# A nanobody against a bacterial DUF4440 protein, side chain by side chain

The most distinctive residue of this site is a loop arginine, which offers a binder a positive charge, a long stem to lie against and backbone groups for hydrogen bonding. It belongs to a bacterial DUF4440 domain-containing protein, and the binder is a 119-residue nanobody (VHH). All the interfaces here are model-generated, and the effects on binding are predicted by scoring them, with nothing measured.

Target sequence: MKPAASPEDLHKLFVEALNLGDVDALVALYAFDGFLMARSGPARGIRAIRKALSEYVAMKPTIQLTTRRVVQAGDTALLLADWRFHGTTSDGGNVSTSGTSIEVARRQPDGSWCYLIDLPNGLD

Starting nanobody: EVQLQESGGGLVQAGGSLRLSCAASGRTSSLAAMGWFRQAPGKEREFVAEIILRSGNAYYADSVKGRFTISRDNAKNTVYLQMNSLKPEDTAVYYCAAPRKILAPFKYWGQGTQVTVSS

This is the structural model for those sequences.
């Protein structure tokens, strides 16, 4: 997985990694001290974030995502996106849903970007 | 507003079975899914199962696949968790939960019902 050269690259890399089911690539997009609001509640740090992302990957997902806004202030950026998710239930049924995500990204010392805060369902 | 009420918890012998129920009340027409979590003493709350109310399709945690079955009765706004082949590690408080929409974070929570599996 290539590092994110800009805040909006995080969305592209996330879509690519999720659609490939690549949990290691997904986790690599998050800061070591990152936060993900998972379905079951807050996931803080890489171990909890990996667990939450693995649950999404288990659904054999496909996501389409449109970046709606990026607001950068120095080494911090706010990102908003609309997304549509398709997955498979345990019994082989199809499920689809959509939402709006809100993320805070942080520029790392090497110049690449990572998610510091990820709210996949925004204010929901 | 949606309210969730669990029932059916209790003490059961390892290898036994138990059926939990969760009745939804209030603005239930907006519910698309309902599910179950559990929390053992000293552990984090973990996902158990979820059912899509319209289709009946379900998701299960790996630890309960093949042993637990979630089902629904939409006429009664109720979901069930049939727990078979129970093990001592299934001992937990079981919570009914529902998201505001499919695959969103779980927003509505019941008070929980205790399940104890003795060896």
């Amino acid at each position: 997985m290539k590092p994110a050269a800009s805040p909006e690259d995080l969305h592209k890399l996330f879509v690519e990694a999720l659609n490939l089911g690549d949990v290691d690539a997904l986790v690599a997009l998050y800061a070591f001290d990152g936060f993900l609001m998972a379905r079951s509640g807050p996931a803080r740090g890489i171990r909890a974030i990996r667990k939450a992302l693995s649950e999404y990957v288990a659904m054999k997902p496909t996501i389409q995502l449109t970046t709606r806004r990026v607001v950068q202030a120095g080494d911090t950026a706010l990102l908003l996106a609309d997304w549509r998710f398709h997955g498979t239930t345990s019994d082989g049924g199809n499920v689809s849903t959509s939402g709006t995500s809100i993320e805070v990204a942080r520029r790392q010392p090497d110049g690449s970007w990572c998610y510091l805060i990820d709210l996949p369902n925004g204010l929901d | 507003e949606v309210q969730l009420q669990e029932s059916g918890g209790g003490l059961v012998q390892a290898g036994g079975s138990l059926r939990l129920s969760c009745a939804a009340s209030g603005r239930t027409s907006s519910l698309a899914a309902m599910g179950w979590f559990r929390q053992a003493p000293g552990k984090e709350r973990e996902f158990v199962a979820e059912i899509i109310l319209r289709s009946g399709n379900a998701y299960y945690a790996d630890s309960v696949k093949g042993r637990f079955t979630i089902s629904r009765d939409n006429a009664k706004n109720t979901v069930y968790l049939q727990m078979n082949s129970l093990k001592p590690e299934d001992t937990a408080v079981y919570y009914c939960a529902a998201p505001r929409k499919i695959l969103a974070p779980f927003k509505y929570w019941g008070q929980g019902t205790q399940v104890t599996v003795s060896s």

Numbering runs sequentially along each chain, without an antibody scheme. Each variant is made from and compared with the template, meaning the best design up to that point.

In the starting model, the nanobody's Glu50 forms a salt bridge with that arginine, Arg39, while CDR3 residues 103 to 106 gather around it. The binder's Leu103 also reaches the target's Met59, Phe85, Val95 and Thr97. CDR2 lies along the target loop containing Ser90 and Asp91.

## The tip of CDR3

The first variant is I102Y, and it ranks worse. The binder's Ile102 rests against target Thr97 and hydrogen-bonds to it through the backbone. Tyrosine keeps both interactions and extends to the target's Met59 and Val95, while the neighbouring Leu103 picks up target Tyr56. The contacts don't explain the loss, but they show that touching more of the target is no guarantee of a better design.

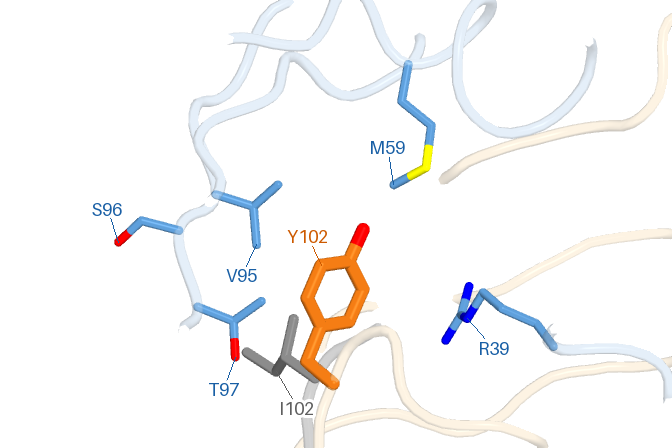
I102Y beside target Met59, Val95 and Thr97, with the old side chain gray, the new one orange and the target's residues blue. Throughout, dashed lines are the polar contacts of just the one model drawn; the text goes by what most predictions agree on, which may be fewer bonds.

With L103N and F106I together, the modelled interface deteriorates sharply, and the nanobody can no longer be placed reliably. In the template, Leu103 sits in a largely nonpolar patch of the target, and Phe106 lies against Arg39 and pairs with its backbone. A polar amide is probably a poor substitute for leucine in that patch, although the two replacements can't be separated here.

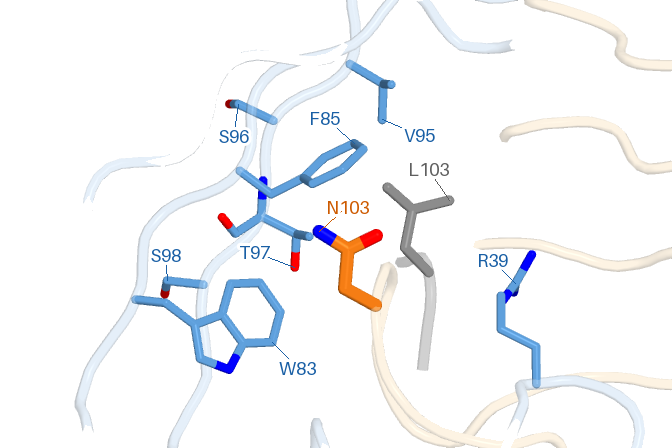
L103N overlaid on the template's pose, near target Arg39, Phe85, Val95 and Thr97.

K101L is predicted to impair binding severely, leaving no dependable binding mode. The binder's Lys101 donates a hydrogen bond to the backbone of target Ser98, which a leucine side chain cannot do. That is a large effect for such a modest contact, so the lysine may also help through its charge or by supporting the shape of CDR3.

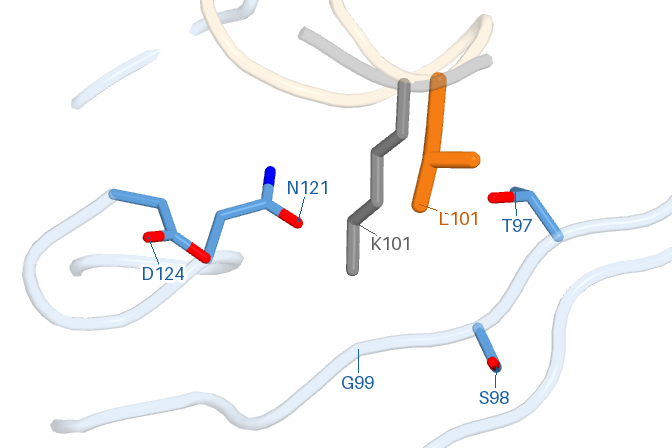
K101L near target Thr97, Ser98 and Asp124.

## CDR2 and the surroundings of Arg39

Next come N57A and Y59M in CDR2, and the modelled interface improves. Ala57 stays against target Thr89 but trades the asparagine's contact with Asp91 for one with Gly93. The binder's new Met59 touches the same partners as the tyrosine did, Thr89 and the target's own Met59.

Around them, the binder's Ala58 gains a backbone pairing with Asp91, Ile52 meets Val95 and Pro105 meets Met37, while Leu103 and Ala104 lose their backbone hydrogen bonds to Arg39. Smaller or more flexible side chains may let CDR2 settle closer, though neither replacement can be credited alone. This variant becomes the template.

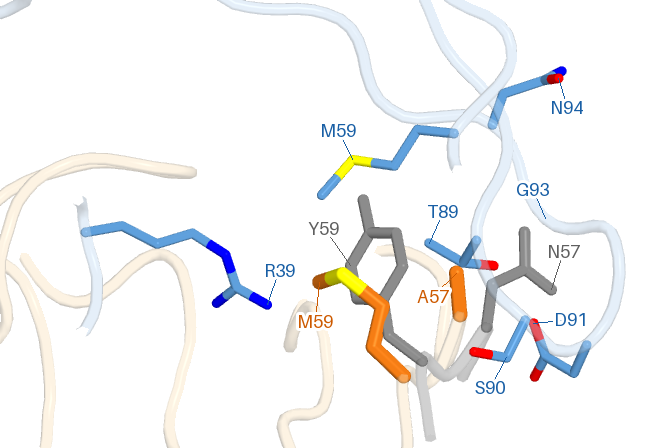
Y59M and N57A facing target Met59, Thr89, Asp91 and Gly93.

The pair I102H and K107H is far inferior by the score, and the model finds no convincing placement for it. The binder's Ile102 has been lying against Thr97, and Lys107 only grazes target Asp124. Histidine makes the first position more polar and removes most of the positive charge from the second, and either could matter.

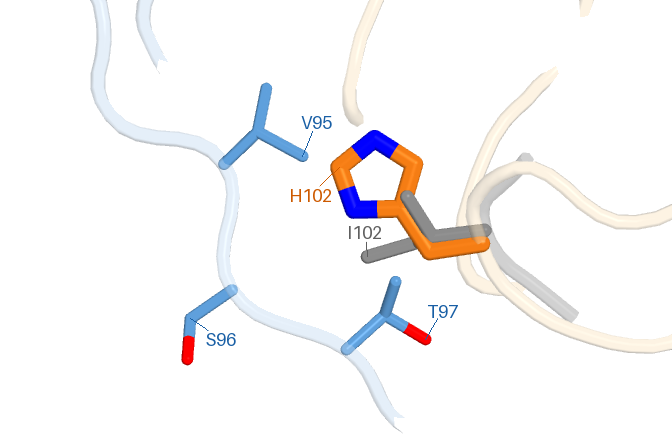
I102H beside target Val95, Ser96 and Thr97.

A variant combining A104L, F106H and K107E ranks much worse, again without a trustworthy complex. It adds bulk where the binder's Ala104 just brushes Arg39 and Asn121, swaps the phenyl ring on Arg39 for a smaller polar ring, and puts a negative charge near target Asp124. Repulsion from that aspartate is one plausible cause among several.

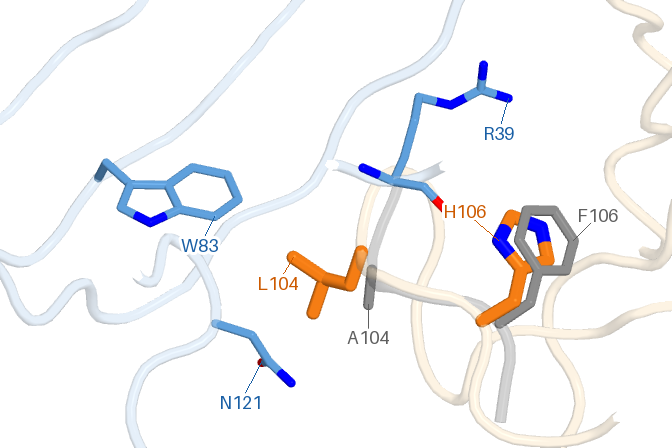
A104L and F106H near target Arg39, Trp83 and Asn121.

E50H on its own is predicted to impair binding. The binder's glutamate forms a salt bridge with Arg39, whereas histidine, having no negative charge, hardly reaches it. The backbone pairing of binder Ala58 with Ser90 and Asp91 goes too. The salt bridge therefore seems to help position CDR2 as well as hold the arginine.

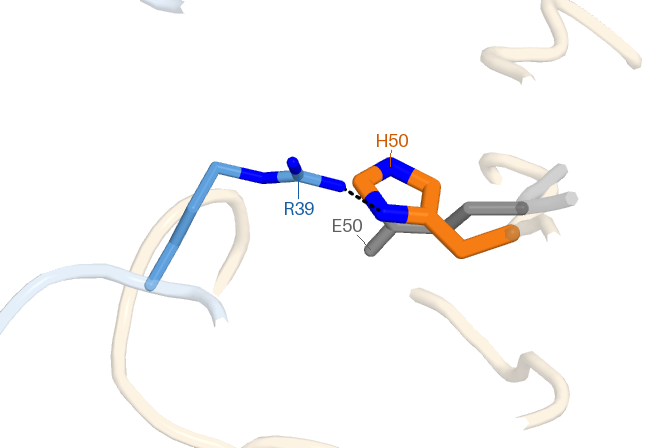
E50H opposite target Arg39.

When R100W, A104Q and F106E are made together, the modelled interface deteriorates badly and the docking becomes uncertain. The binder's Arg100 has only a glancing contact with Leu123 and Asp124, and Ala104 is similarly marginal, so Phe106 gives up the most substantial contact. One might expect a glutamate to suit Arg39, but in this combination it doesn't make up for what is lost.

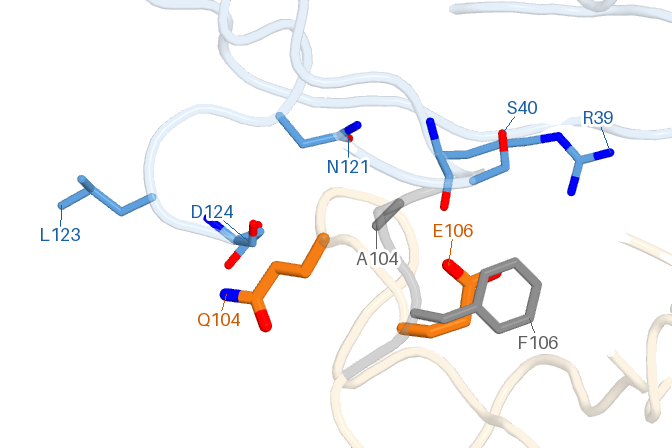
A104Q and F106E overlaid on the template's pose, near target Arg39, Asn121 and Asp124.

The single replacement A58F is inferior by the score. The binder's Ala58 works through its main chain, pairing with the backbone of target Ser90 and Asp91. Phenylalanine lays its ring against Asp91 and keeps a hydrogen bond to it, but the backbone pairing disappears. Binder Ala57 also leaves Gly93 and Pro105 leaves Met37, although Leu103 regains its bond to Arg39. In this setting, the ring apparently costs more than it adds.

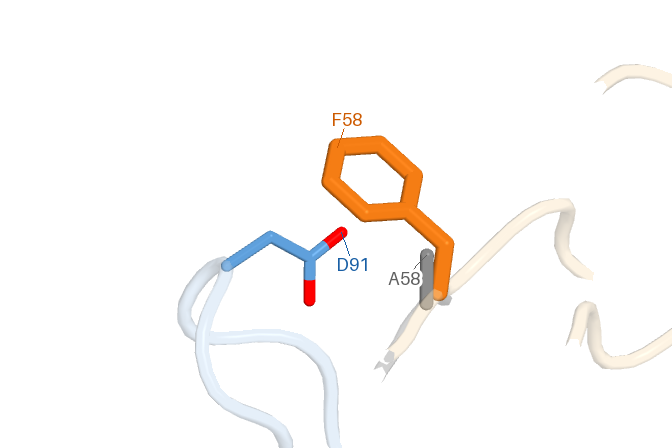
A58F against target Asp91.

R100K, F106I and K107R together rank worse. With the two basic residues exchanged, neither keeps steady contact with the target's C-terminal end. Ile106 preserves the backbone pairing with Arg39 but loses the side-chain contact, which suggests that a flat ring covers the arginine better. Since F106I is compatible with a defined complex here, L103N becomes the stronger suspect in the earlier pair, though the templates differ.

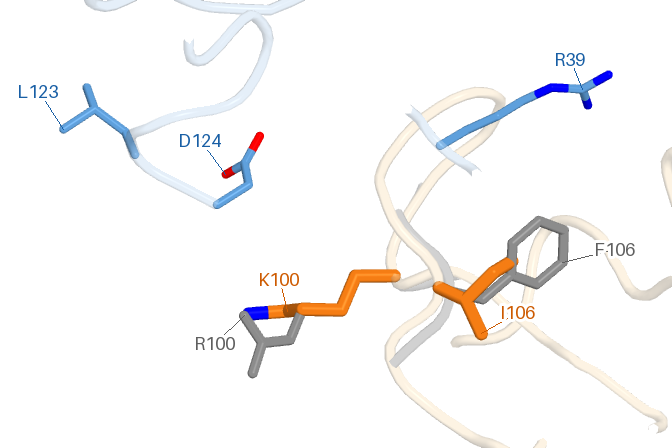
F106I and R100K near target Arg39, Leu123 and Asp124.

## The Asp91 loop and the Asn121 region

The combination of A57N, A58F and A104N is predicted to improve binding. The restored Asn57 leaves Gly93 to touch and hydrogen-bond target Asp91. Phe58 now lies against both Ser90 and Asp91 and keeps the backbone pairing with Ser90. In CDR3, Asn104 and Leu103 each make a backbone hydrogen bond to Arg39. These gains evidently outweigh the loss of the salt bridge from binder Lys101 to Asp124, and of the contacts of Ile102 with Thr97 and Pro105 with Met37.

So A58F, unfavourable alone, is part of a favourable set. Asn57 may hold the target loop in a shape that accommodates the ring, or Asn104 may supply most of the gain. All three replacements are carried forward.

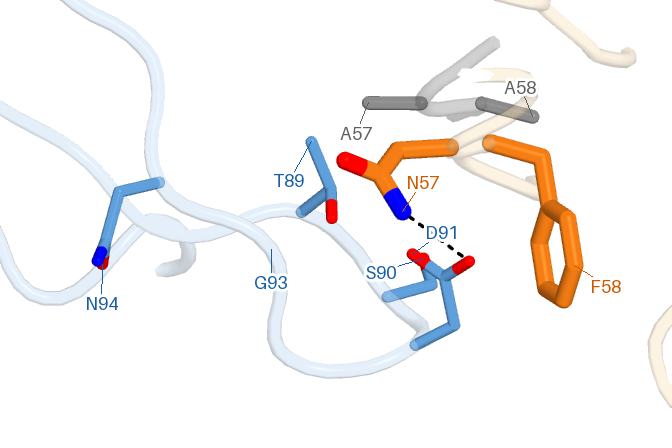
A58F and A57N along target Thr89, Ser90 and Asp91.

P105Y is superior by the score. The binder's proline touches Arg39 and Asn121. Tyrosine gives up the arginine but spreads across Met37, Asn121 and Asp124, and hydrogen-bonds to the backbone of Asn121 and Gly122. A broad ring with a polar tip seems well matched to this mixture of nonpolar surface and available backbone groups.

Elsewhere on the nanobody, Arg45 gains a hydrogen bond to the backbone of Ser40, Ile102 returns to Thr97 and Asn104 settles against Asn121. Tyr105 joins the template.

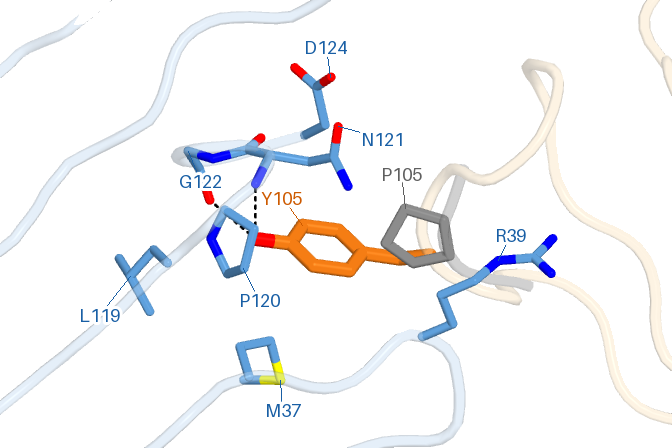
P105Y among target Met37, Asn121, Gly122 and Asp124.

With Y105Q and F106L, the modelled interface deteriorates markedly. Gln105 still touches Met37 and finds the backbone of Ala38, but abandons Asn121, Gly122 and Asp124. Leu106 keeps the interactions with Arg39 and adds Ser40, so the lost tyrosine is the likelier cause.

The changes spread beyond CDR3. The binder's Glu44 meets target Ala48 and Glu46 forms a salt bridge with Lys51, while Arg45 and Phe58 each lose a hydrogen bond and Ile102 loosens from Thr97. The nanobody may be tilting on the site.

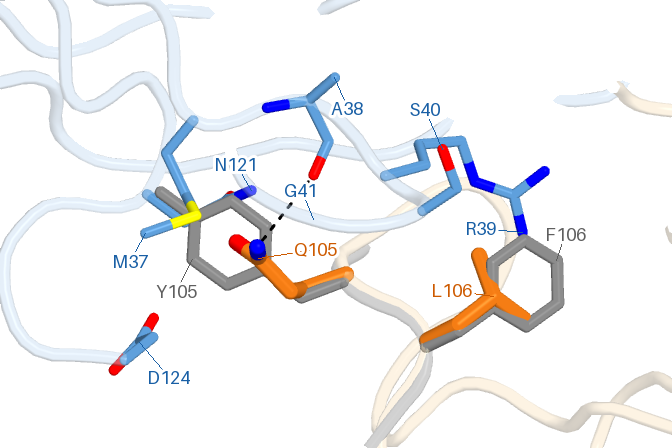
Y105Q and F106L near target Met37, Ala38, Arg39 and Ser40.

L103A, N104H and Y105R rank far worse as a group, and no well-defined complex emerges. Alanine is too short to fill the leucine's nonpolar patch. Histidine displaces an asparagine that, in this template, hydrogen-bonds to target Asn121 and Asp124. Arginine replaces the tyrosine ring and brings a positive charge close to Arg39. With three well-connected residues changed at once, the blame can't be divided.

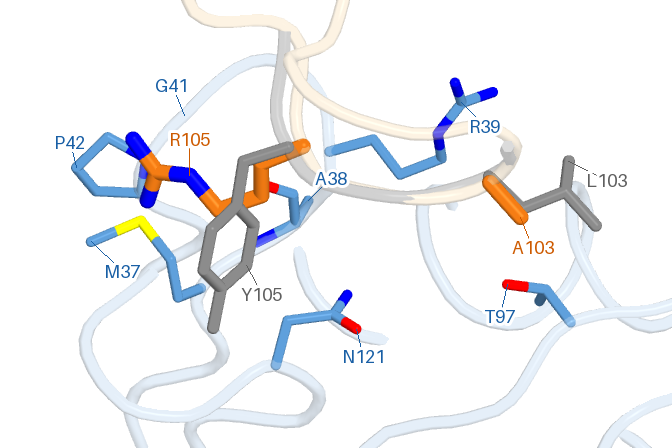
L103A and Y105R overlaid on the template's pose, near target Met37, Arg39, Thr97 and Asn121.

## The edges of the interface

N57Y is predicted to impair binding. Tyrosine retains the contacts with Thr89 and Asp91 and reaches Gly93, but lacks the asparagine's hydrogen bond to Asp91. Farther away, the binder's Lys107 loses its bond to the backbone of Asp124. Alanine and asparagine have both appeared at position 57 in improved designs, so a compact side chain seems to fit best.

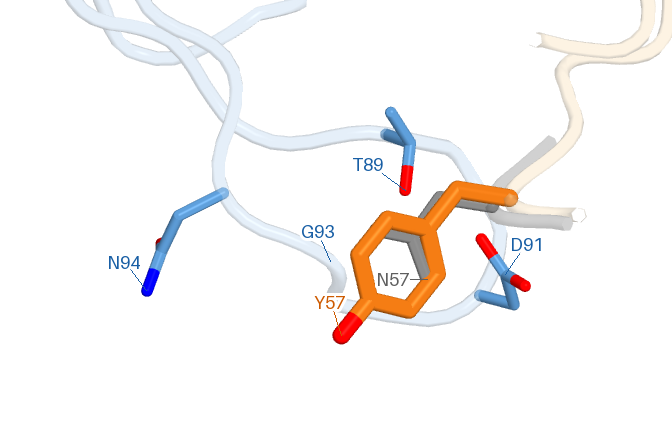
N57Y beside target Thr89, Asp91 and Gly93.

K107N comes out inferior by the score. In this template the binder's Lys107 lies against Asp124, the last residue of the target chain, and hydrogen-bonds to its backbone. The shorter, neutral asparagine makes no lasting contact. Tyr105 also loses its bond to Gly122, though it picks up Ala38. Reach and positive charge both plausibly matter at this acidic end of the target.

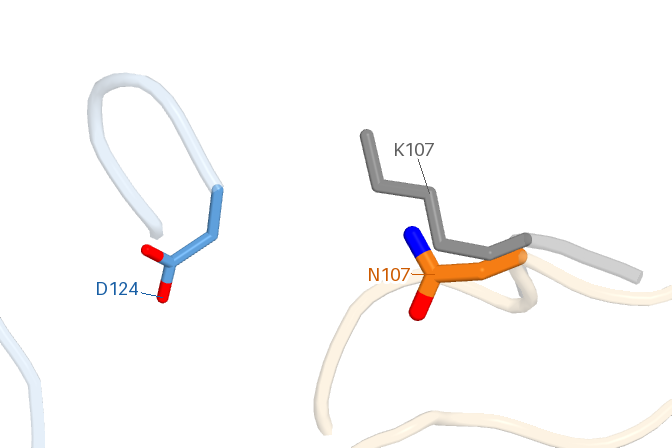
K107N near target Asp124.

With F58G, K101R and Y105N, the modelled interface deteriorates greatly. Gly58 keeps the backbone hydrogen bonds but has no side chain to cover Ser90 and Asp91. Arg101 only skims Ser98 and Asp124, little different from the lysine, which by now just grazes Ser98. Asn105 touches Arg39 and hydrogen-bonds to Asn121 but misses Met37, Gly122 and Asp124.

The binder's Arg45 and Trp109 also lose their contacts with Ser40, and Lys107 its bond to Asp124. Removing the two rings probably explains much of this, though neither is tested alone here.

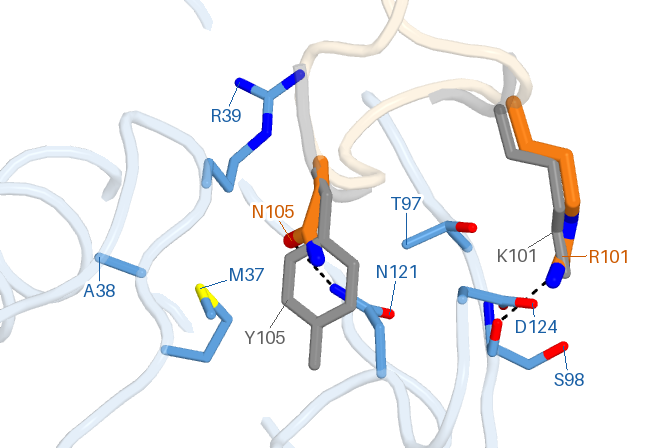
Y105N and K101R near target Met37, Arg39, Ser98, Asn121 and Asp124.

## What this target wants

The best design overall is the template obtained with P105Y. It ranks far better than the start, and its interface is predicted with confidence. It carries A58F, Y59M, A104N and P105Y, with position 57 back at its original asparagine.

Final nanobody: EVQLQESGGGLVQAGGSLRLSCAASGRTSSLAAMGWFRQAPGKEREFVAEIILRSGNFMYADSVKGRFTISRDNAKNTVYLQMNSLKPEDTAVYYCAAPRKILNYFKYWGQGTQVTVSS

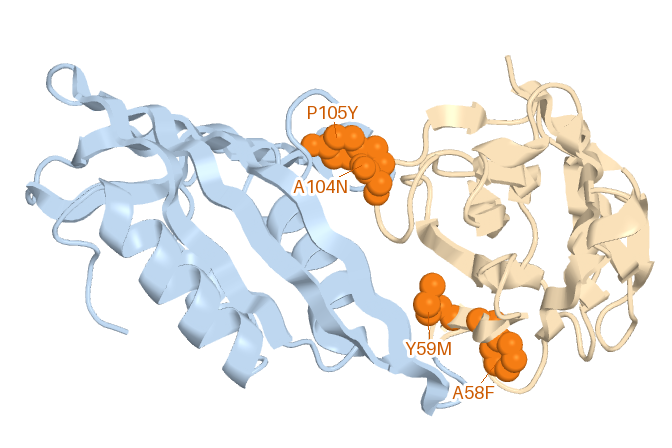
The final complex, with the target pale blue, the binder pale orange and the side chains that differ from the start as orange spheres.

The predictions favor a binder that surrounds Arg39, with an acidic side chain at position 50, backbone hydrogen bonds from CDR3 and a phenyl ring at 106. Beside these, they favor aliphatic residues, with Ile102 against Thr97 and Leu103 in the patch formed by the target's Met59, Phe85 and Val95. The cases for Leu103 and Phe106 rest on contacts and on variants with several replacements.

Toward the target's C-terminal end, the clearest single gain comes from tyrosine at 105, which supplies both a ring and hydrogen bonds. Asn104 adds polar contacts, and lysine is preferred at 101 and 107. In CDR2, the models favor a compact residue at 57 and preserved backbone pairing with Ser90. Met59 and Phe58 belong to favourable combinations, the latter only alongside Asn57 and Asn104.

By the same predictions, avoid removing the charges at 50, 101 and 107, placing tyrosine at 57 or 102, or making 103 small or polar. Be equally wary of giving up the rings at 105 and 106, and of any extra contact that comes at the cost of an existing hydrogen bond.